Student: One aspartate on the target accepts hydrogen bonds from two different loops of the starting nanobody. What surrounds it?

The target is a UDP-N-acetylglucosamine kinase from the Parcubacteria group: MKTFILVMDGMSGAGKTTVTKLLLDKLPRTAHIGMDRIKKFISDFERGTIDNAIAREVTAVMARKYLDLGLSIIVDQPFKADDEVTAYNRMALDCAVPCYKFQLYADPDIALQRVIERTKANHGDLTEERAKRNISLFKPRADLGFEMIDTTDLKPEMAAKKILEKISHE

The starting nanobody is: EVQLVESGGGLVQAGESLRLSCAASGSDSLFIRMGWYRQPPGKQREGVAAITLNGVISYAESVKGRFAISKANAKNTVYLQMNSLRPEDTAVYYCKVRQLLLEYWGQGTQVTVSS

Here is the predicted structure of the unmutated complex.
Amino acid sequence: MKTFILVMDGMSGAGKTTVTKLLLDKLPRTAHIGMDRIKKFISDFERGTIDNAIAREVTAVMARKYLDLGLSIIVDQPFKADDEVTAYNRMALDCAVPCYKFQLYADPDIALQRVIERTKANHGDLTEERAKRNISLFKPRADLGFEMIDTTDLKPEMAAKKILEKISHE
Amino acid sequence: EVQLVESGGGLVQAGESLRLSCAASGSDSLFIRMGWYRQPPGKQREGVAAITLNGVISYAESVKGRFAISKANAKNTVYLQMNSLRPEDTAVYYCKVRQLLLEYWGQGTQVTVSS
């Protein structure tokens, strides 16, 4: 299997975390990175434009370094801007690796219900108000090369299988 | 796609001031570094001033104390205030920004300072 970049985006409550975990269980030599982990390394992180930009920049540096060291990567984060997609497409070209891009989405009411149940079960820190906002702001980006996966009635294992089949086709 | 639009160049007399601006479009994110370079006639392009995401500023020694860089994050715009201009400041001035391991350049704006 050739080294690759996998971009994972999705609506809150669409199952991105579960699907990503299932992928990592089956994909050898693959680093799981994303801006949310980097935020925890900043002692006084403030939610907002500057610190979010710092986390995205550090994630891109980590991504390139893992590829240079011969590992595949899963970049698991929201992709808010066209220029982020451009940057990872260019990174893939420079490293001569494929770049696969997926967005998971679901019916907004189903997605919200999943977030509420998960928060209760895990004592999670994602507020219902923030989840509603994130769900309402989700934009499908097939125009940027994202393959869309509807998880409303699709089990996480089947979503992971679809992704694995795309990656292993090479 | 990131696009840079420069403005504010022109012809001035020595001792006068100009303010350059460079507006970035096509990105919802901030740049880790924004700056100005210049290419004098018959010479290589050289750095003039830069400002980082956190507001750290650097200047070339030849412009320190005369030029001031600033930015407006809400407008994704970087400025270069050029005071006490000298004929040797004559150059094409270029805006440069860096984001996510990529660099973007403006088309350049001419600054001409006459004696």

Tutor: That is Asp83, on a mostly helical surface where alanines, valine and isoleucines lie among charged residues. Every structure and binding change here is a computational prediction, not an observation. Numbering runs sequentially along each chain, without an antibody scheme.

Student: Take the binder mutations Ser27→Asp, Leu30→Trp and Leu100→Ile. Ser27 hydrogen-bonds to the target's Asp83, Leu30 lies against Thr49 and Ile50, and Leu100 against Arg56, Glu57, Glu84 and Ala87. Are they worth keeping?

Tutor: No, predicted binding declines, and the variant has no reliable placement. Asp27 might repel Asp83, but any of the three could be responsible.

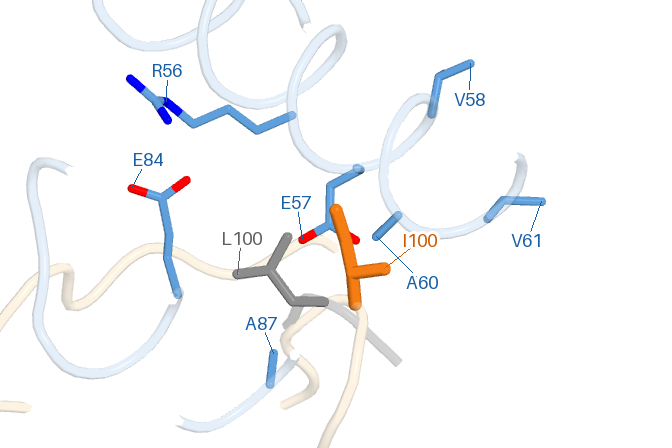
Leu100→Ile, overlaid on the earlier pose near Arg56, Glu57 and Ala87, with the old side chain gray, the new orange and target residues blue. Only one of the repeated predictions is pictured each time, with dashes for its possible hydrogen bonds; the description keeps to bonds found in a majority of the models.

Student: Binder Asp28 grazes the target's Ala81, while Leu101 covers Ala60, Val61 and Arg64. With Asp28→Leu and Leu101→Gln, how does binding compare?

Tutor: It is predicted to be worse, with the docking uncertain. A polar amide may suit that largely nonpolar patch poorly.

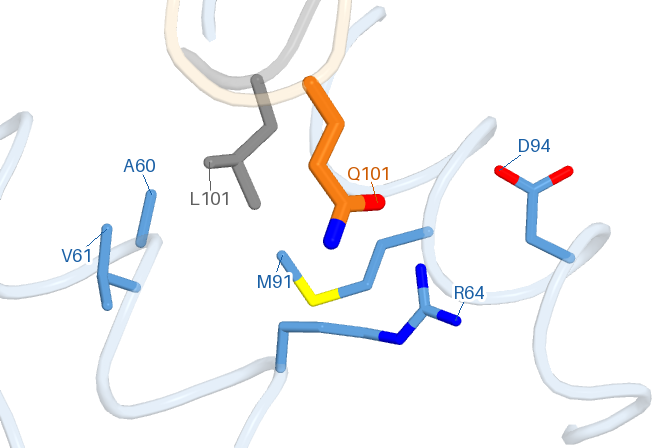
Leu101→Gln, overlaid on the earlier pose beside Ala60, Val61 and Arg64.

Student: Are Ile32→Leu and Leu53→Val deleterious? Ile32 touches the target's Glu57, and Leu53 rests on Ala53 and Ile54.

Tutor: Yes, in the model, which settles on no clear arrangement. Both mutations stay hydrophobic, so shape or reach may matter.

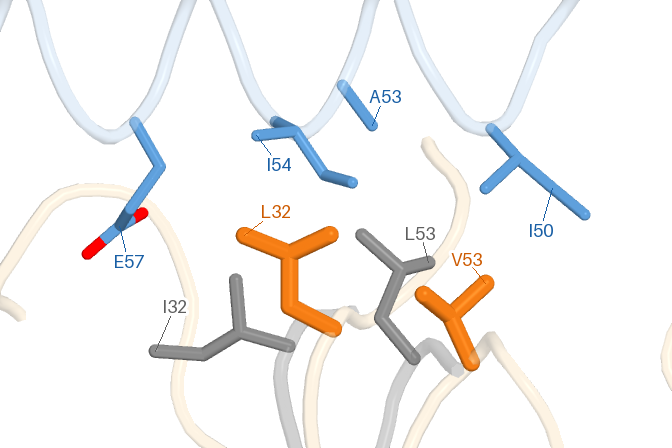
Ile32→Leu and Leu53→Val with Ala53, Ile54 and Glu57.

Student: Leu30→Ser and Leu53→Ala shorten the leucines covering the target's Thr49, Ile50, Ala53 and Ile54. Is this a worse binder?

Tutor: Yes, it is expected to bind worse. Its position is unresolved, but lost hydrophobic coverage is a plausible cause.

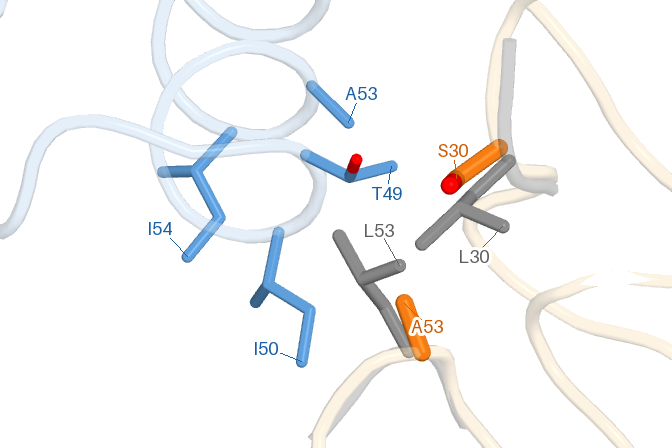
Leu53→Ala and Leu30→Ser, overlaid on the earlier pose by Thr49, Ile50, Ala53 and Ile54.

Student: Would Leu100→His and Leu102→Asn be worth adopting? Leu100 sits between the target's Glu57 and Ala87, and Leu102 meets Ala87 and Arg90.

Tutor: No, computed binding falls, without a dependable complex. Two polar replacements probably weaken the hydrophobic tip of CDR3.

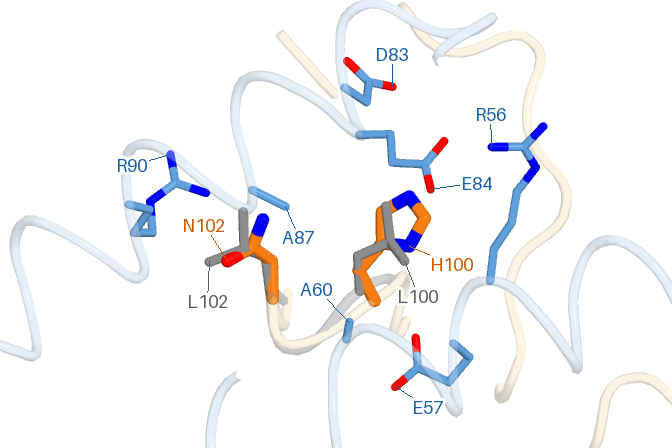
Leu100→His and Leu102→Asn among Glu57, Glu84, Ala87 and Arg90.

Student: Ile32→Ala trims the contact with the target's Glu57, and Leu102→Tyr enlarges the one with Ala87 and Arg90. How does that compare?

Tutor: It is predicted to bind better and becomes the current lead. Ala32 still touches Glu57. Tyr102 keeps leucine's contacts and adds hydrogen bonds to Asp94 and the Met91 backbone. Elsewhere, the binder's Glu1 forms a salt bridge with Arg90, its Tyr104 hydrogen-bonds to that arginine, and Leu100 reaches Ala60. The added bonds may help, though Ala32 could matter too.

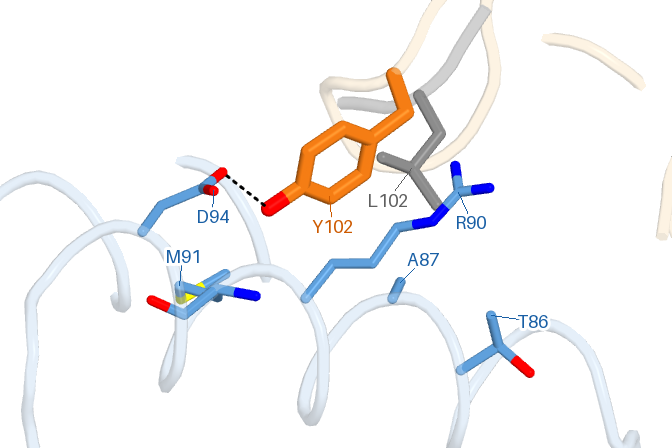
Leu102→Tyr with Ala87, Arg90, Met91 and Asp94.

Student: Are Leu101→Asp and Tyr102→Phe harmful? Leu101 covers the target's Ala60 and Val61, and Tyr102 makes those new hydrogen bonds.

Tutor: Yes, the predicted loss is large, and no trustworthy placement emerges. Burying a carboxylate on that patch is probably costly, even near Arg64, and phenylalanine lacks the bonding hydroxyl.

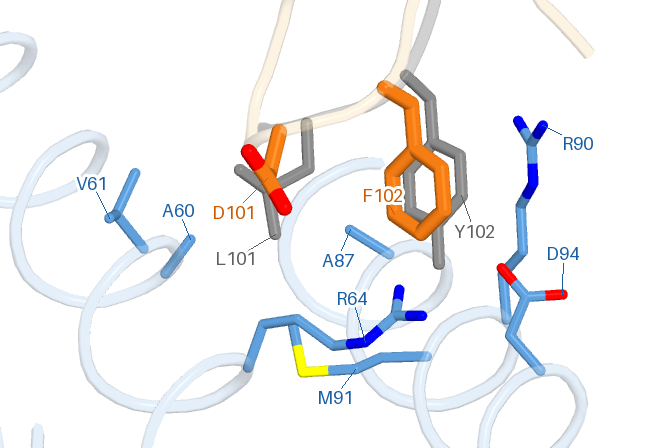
Tyr102→Phe and Leu101→Asp near Ala60, Val61, Arg64, Arg90 and Asp94.

Student: Ser27 bonds to the target's Asp83, Ser29 brushes Ala81 and Asp83, and Leu100 contacts both neighbouring helices. Is binding worse after Ser27→Tyr, Ser29→Tyr and Leu100→His?

Tutor: Far worse, by prediction, with the fit undetermined. Two rings may crowd Asp83. His100 appears in a second losing variant, though never alone.

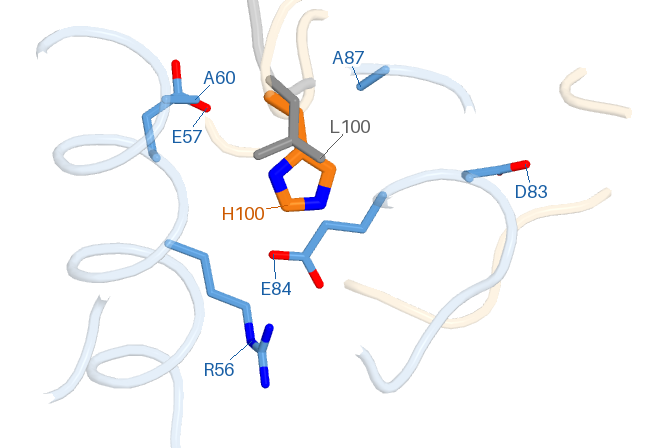
Leu100→His amid Arg56, Glu57, Ala60, Glu84 and Ala87.

Student: Ser29→Gly removes a side chain that hardly meets the target, and Tyr102→Leu gives up the bonds to Met91 and Asp94. Worth keeping?

Tutor: Yes, modelled binding improves, and both carry forward. Gly29's backbone hydrogen-bonds to Asp83, perhaps because glycine lets the loop approach closely. Leu102 still contacts Ala87 and Arg90, although Glu1 and Tyr104 lose their bonds to Arg90. Tyrosine's extra bonds are apparently dispensable here.

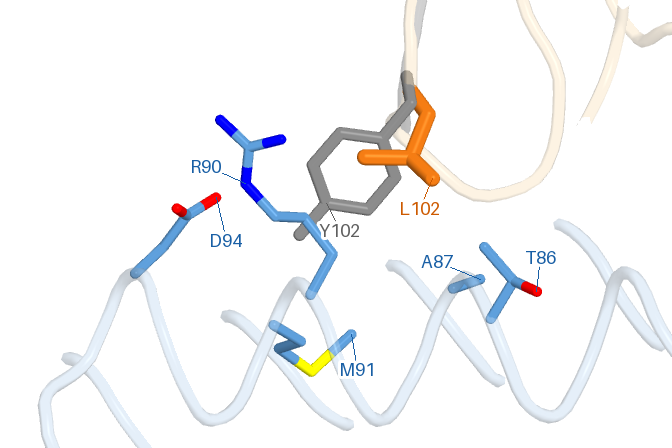
Tyr102→Leu with Ala87, Arg90, Met91 and Asp94.

Student: How do Gly29→Ala, Asn54→Gln and Leu102→Ile compare with the current lead? Gly29 bonds to the target's Asp83, Asn54 skims Ile50 and Ile54, and Leu102 meets Ala87 and Arg90.

Tutor: Predicted binding is worse. Gln54 settles against Ile54 and Ile102 keeps leucine's partners, but Ala29 loses the backbone bond. That loss is the likeliest explanation.

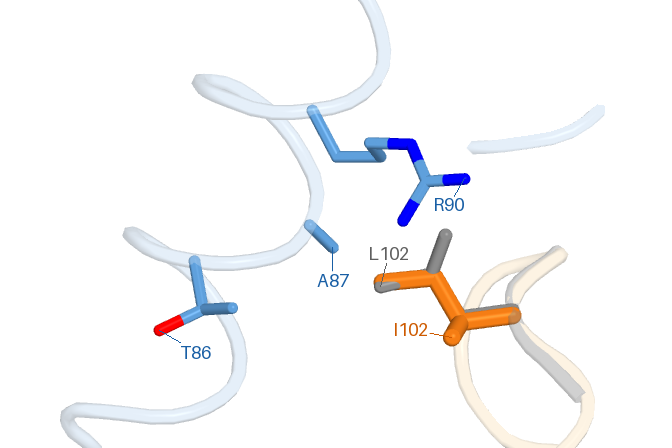
Leu102→Ile beside Thr86, Ala87 and Arg90.

Student: Are Asn54→Gly and Leu101→Ile deleterious? Asn54 has only those glancing contacts, whereas Leu101 lies on the target's Ala60, Val61 and Arg64.

Tutor: Yes, according to the prediction. Gly54 makes no lasting contact, while Ile101 keeps all three partners and adds Met91. The contacts don't explain the decline; isoleucine's branching may fit less comfortably.

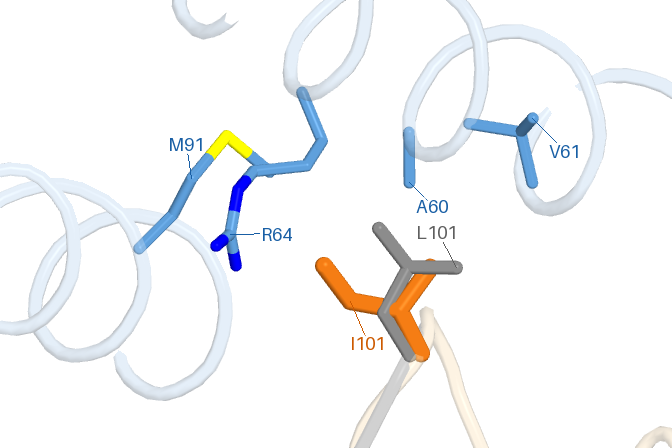
Leu101→Ile with Ala60, Val61, Arg64 and Met91.

Student: Leu30→Pro alters the contact with the target's Thr49 and Ile50, and Ala32→Ile restores the original residue at Glu57. Is this a worse binder?

Tutor: Yes, it is predicted to be much worse and cannot be placed reliably. Proline may distort CDR1, and the bulk at 32 may contribute.

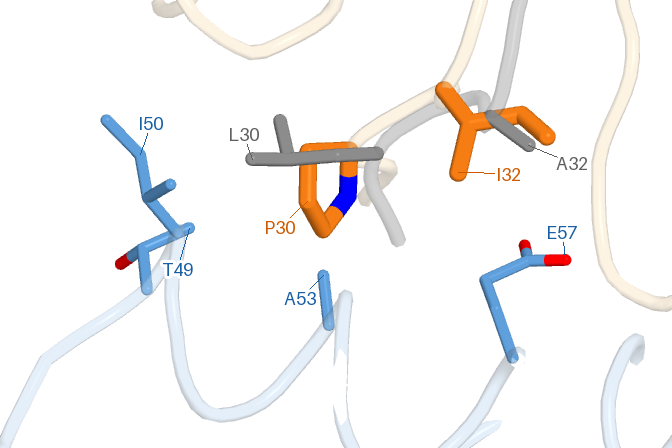
Leu30→Pro and Ala32→Ile by Thr49, Ile50, Ala53 and Glu57.

Student: Would you keep Gln99→Arg and Tyr104→Phe? Gln99 hydrogen-bonds to the target's Asp83, and Tyr104 now has no stable contact.

Tutor: Yes, computed binding improves, making this the current lead. Arg99 forms a salt bridge with Asp83, while Phe104 stays uninvolved. Charge pairing is the probable reason, though the mutations come together.

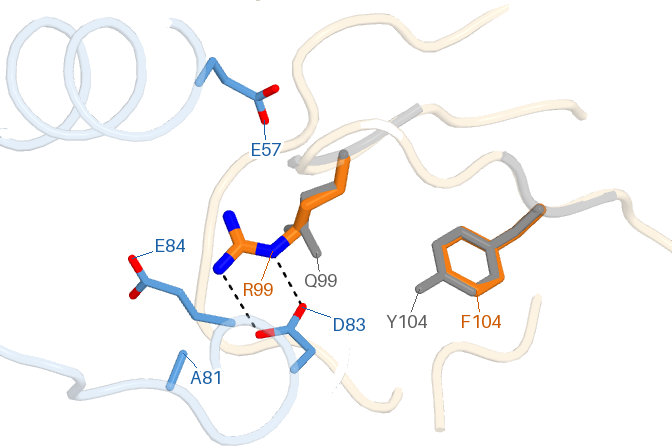
Gln99→Arg and Tyr104→Phe with Glu57, Ala81, Asp83 and Glu84.

Student: How does the binder fare with Asn54→Gly, Arg98→Glu and Leu102→Tyr? Asn54 scarcely meets the target, Arg98 has no steady partner, and Leu102 rests on Ala87 and Arg90.

Tutor: It is predicted to bind better, so all three stay. Tyr102 regains its bonds to Asp94 and the Met91 backbone, which plausibly helps. Gly54 and Glu98 make no consistent contact. Gly54's presence here also shifts suspicion for the earlier decline toward Ile101.

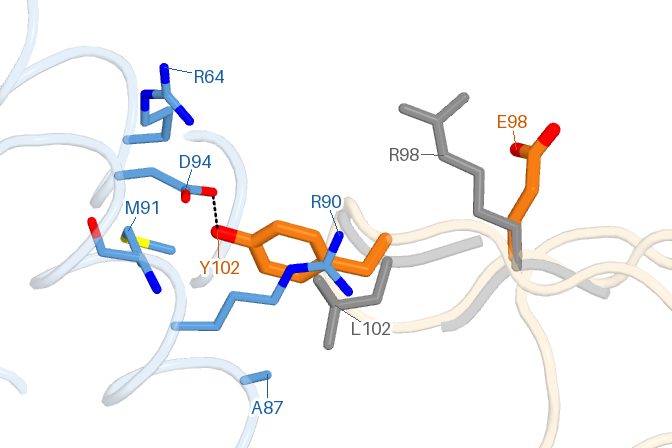
Leu102→Tyr and Arg98→Glu with Arg64, Arg90, Met91 and Asp94.

Student: Are Leu101→Arg and Tyr102→Trp deleterious? Leu101 covers the target's Ala60, Val61 and Arg64, and Tyr102 bonds to Met91 and Asp94.

Tutor: Yes, severely so in the model. Arg101 keeps those partners but brings positive charge close to Arg64. Trp102 touches Ala87, Arg90 and Asp94 and bonds to the Ala87 backbone, but loses tyrosine's hydrogen bonds. Repulsion and those losses probably outweigh a new salt bridge from Arg99 to the target's Glu84.

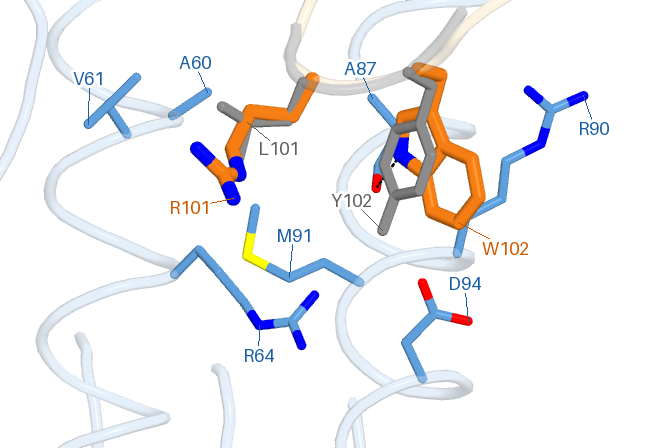
Leu101→Arg and Tyr102→Trp among Val61, Arg64, Ala87, Arg90 and Asp94.

Student: Which design is best overall?

Tutor: The one carrying Ser29→Gly, Ile32→Ala, Asn54→Gly, Arg98→Glu, Gln99→Arg, Leu102→Tyr and Tyr104→Phe. It is predicted to bind far better than the start, with moderate confidence in its interface.

Its sequence is: EVQLVESGGGLVQAGESLRLSCAASGSDGLFARMGWYRQPPGKQREGVAAITLGGVISYAESVKGRFAISKANAKNTVYLQMNSLRPEDTAVYYCKVERLLYEFWGQGTQVTVSS

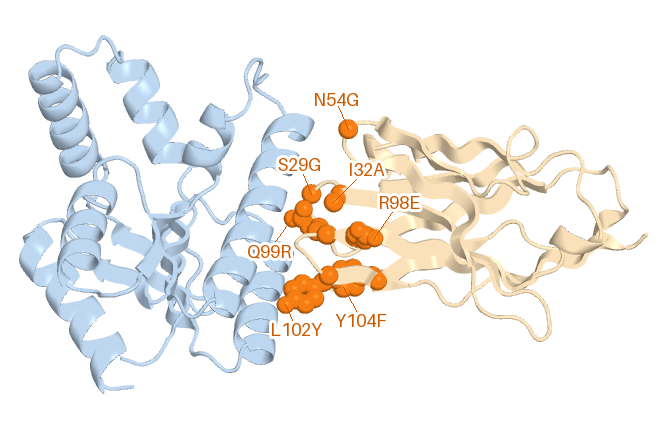
The final complex, with the target pale blue, the binder pale orange and side chains differing from the start as orange spheres.

Student: So what does this target want from a binder?

Tutor: The predictions favor a hydrophobic CDR3 tip with well-placed polar partners around it. Leu100 spans the target's Arg56, Glu57, Ala60, Glu84 and Ala87, with a backbone bond to Glu57, and Leu101 covers Ala60, Val61 and Arg64. At 102, leucine serves, while tyrosine also reaches Met91 and Asp94.

The target's Asp83 suits a small donor at binder position 27 and arginine at 99. Glycine is favored at 29, although its bond to Asp83 is not evident in the final model. Leucines at 30 and 53 cover the stretch from Thr49 to Ile54, and alanine suffices at 32.

The predictions discourage charged or polar residues at 101, histidine at 100, isoleucine at either, bulky or acidic residues facing Asp83, and replacing Leu30 or Leu53. Every variant combines mutations, so each of these preferences is an inference.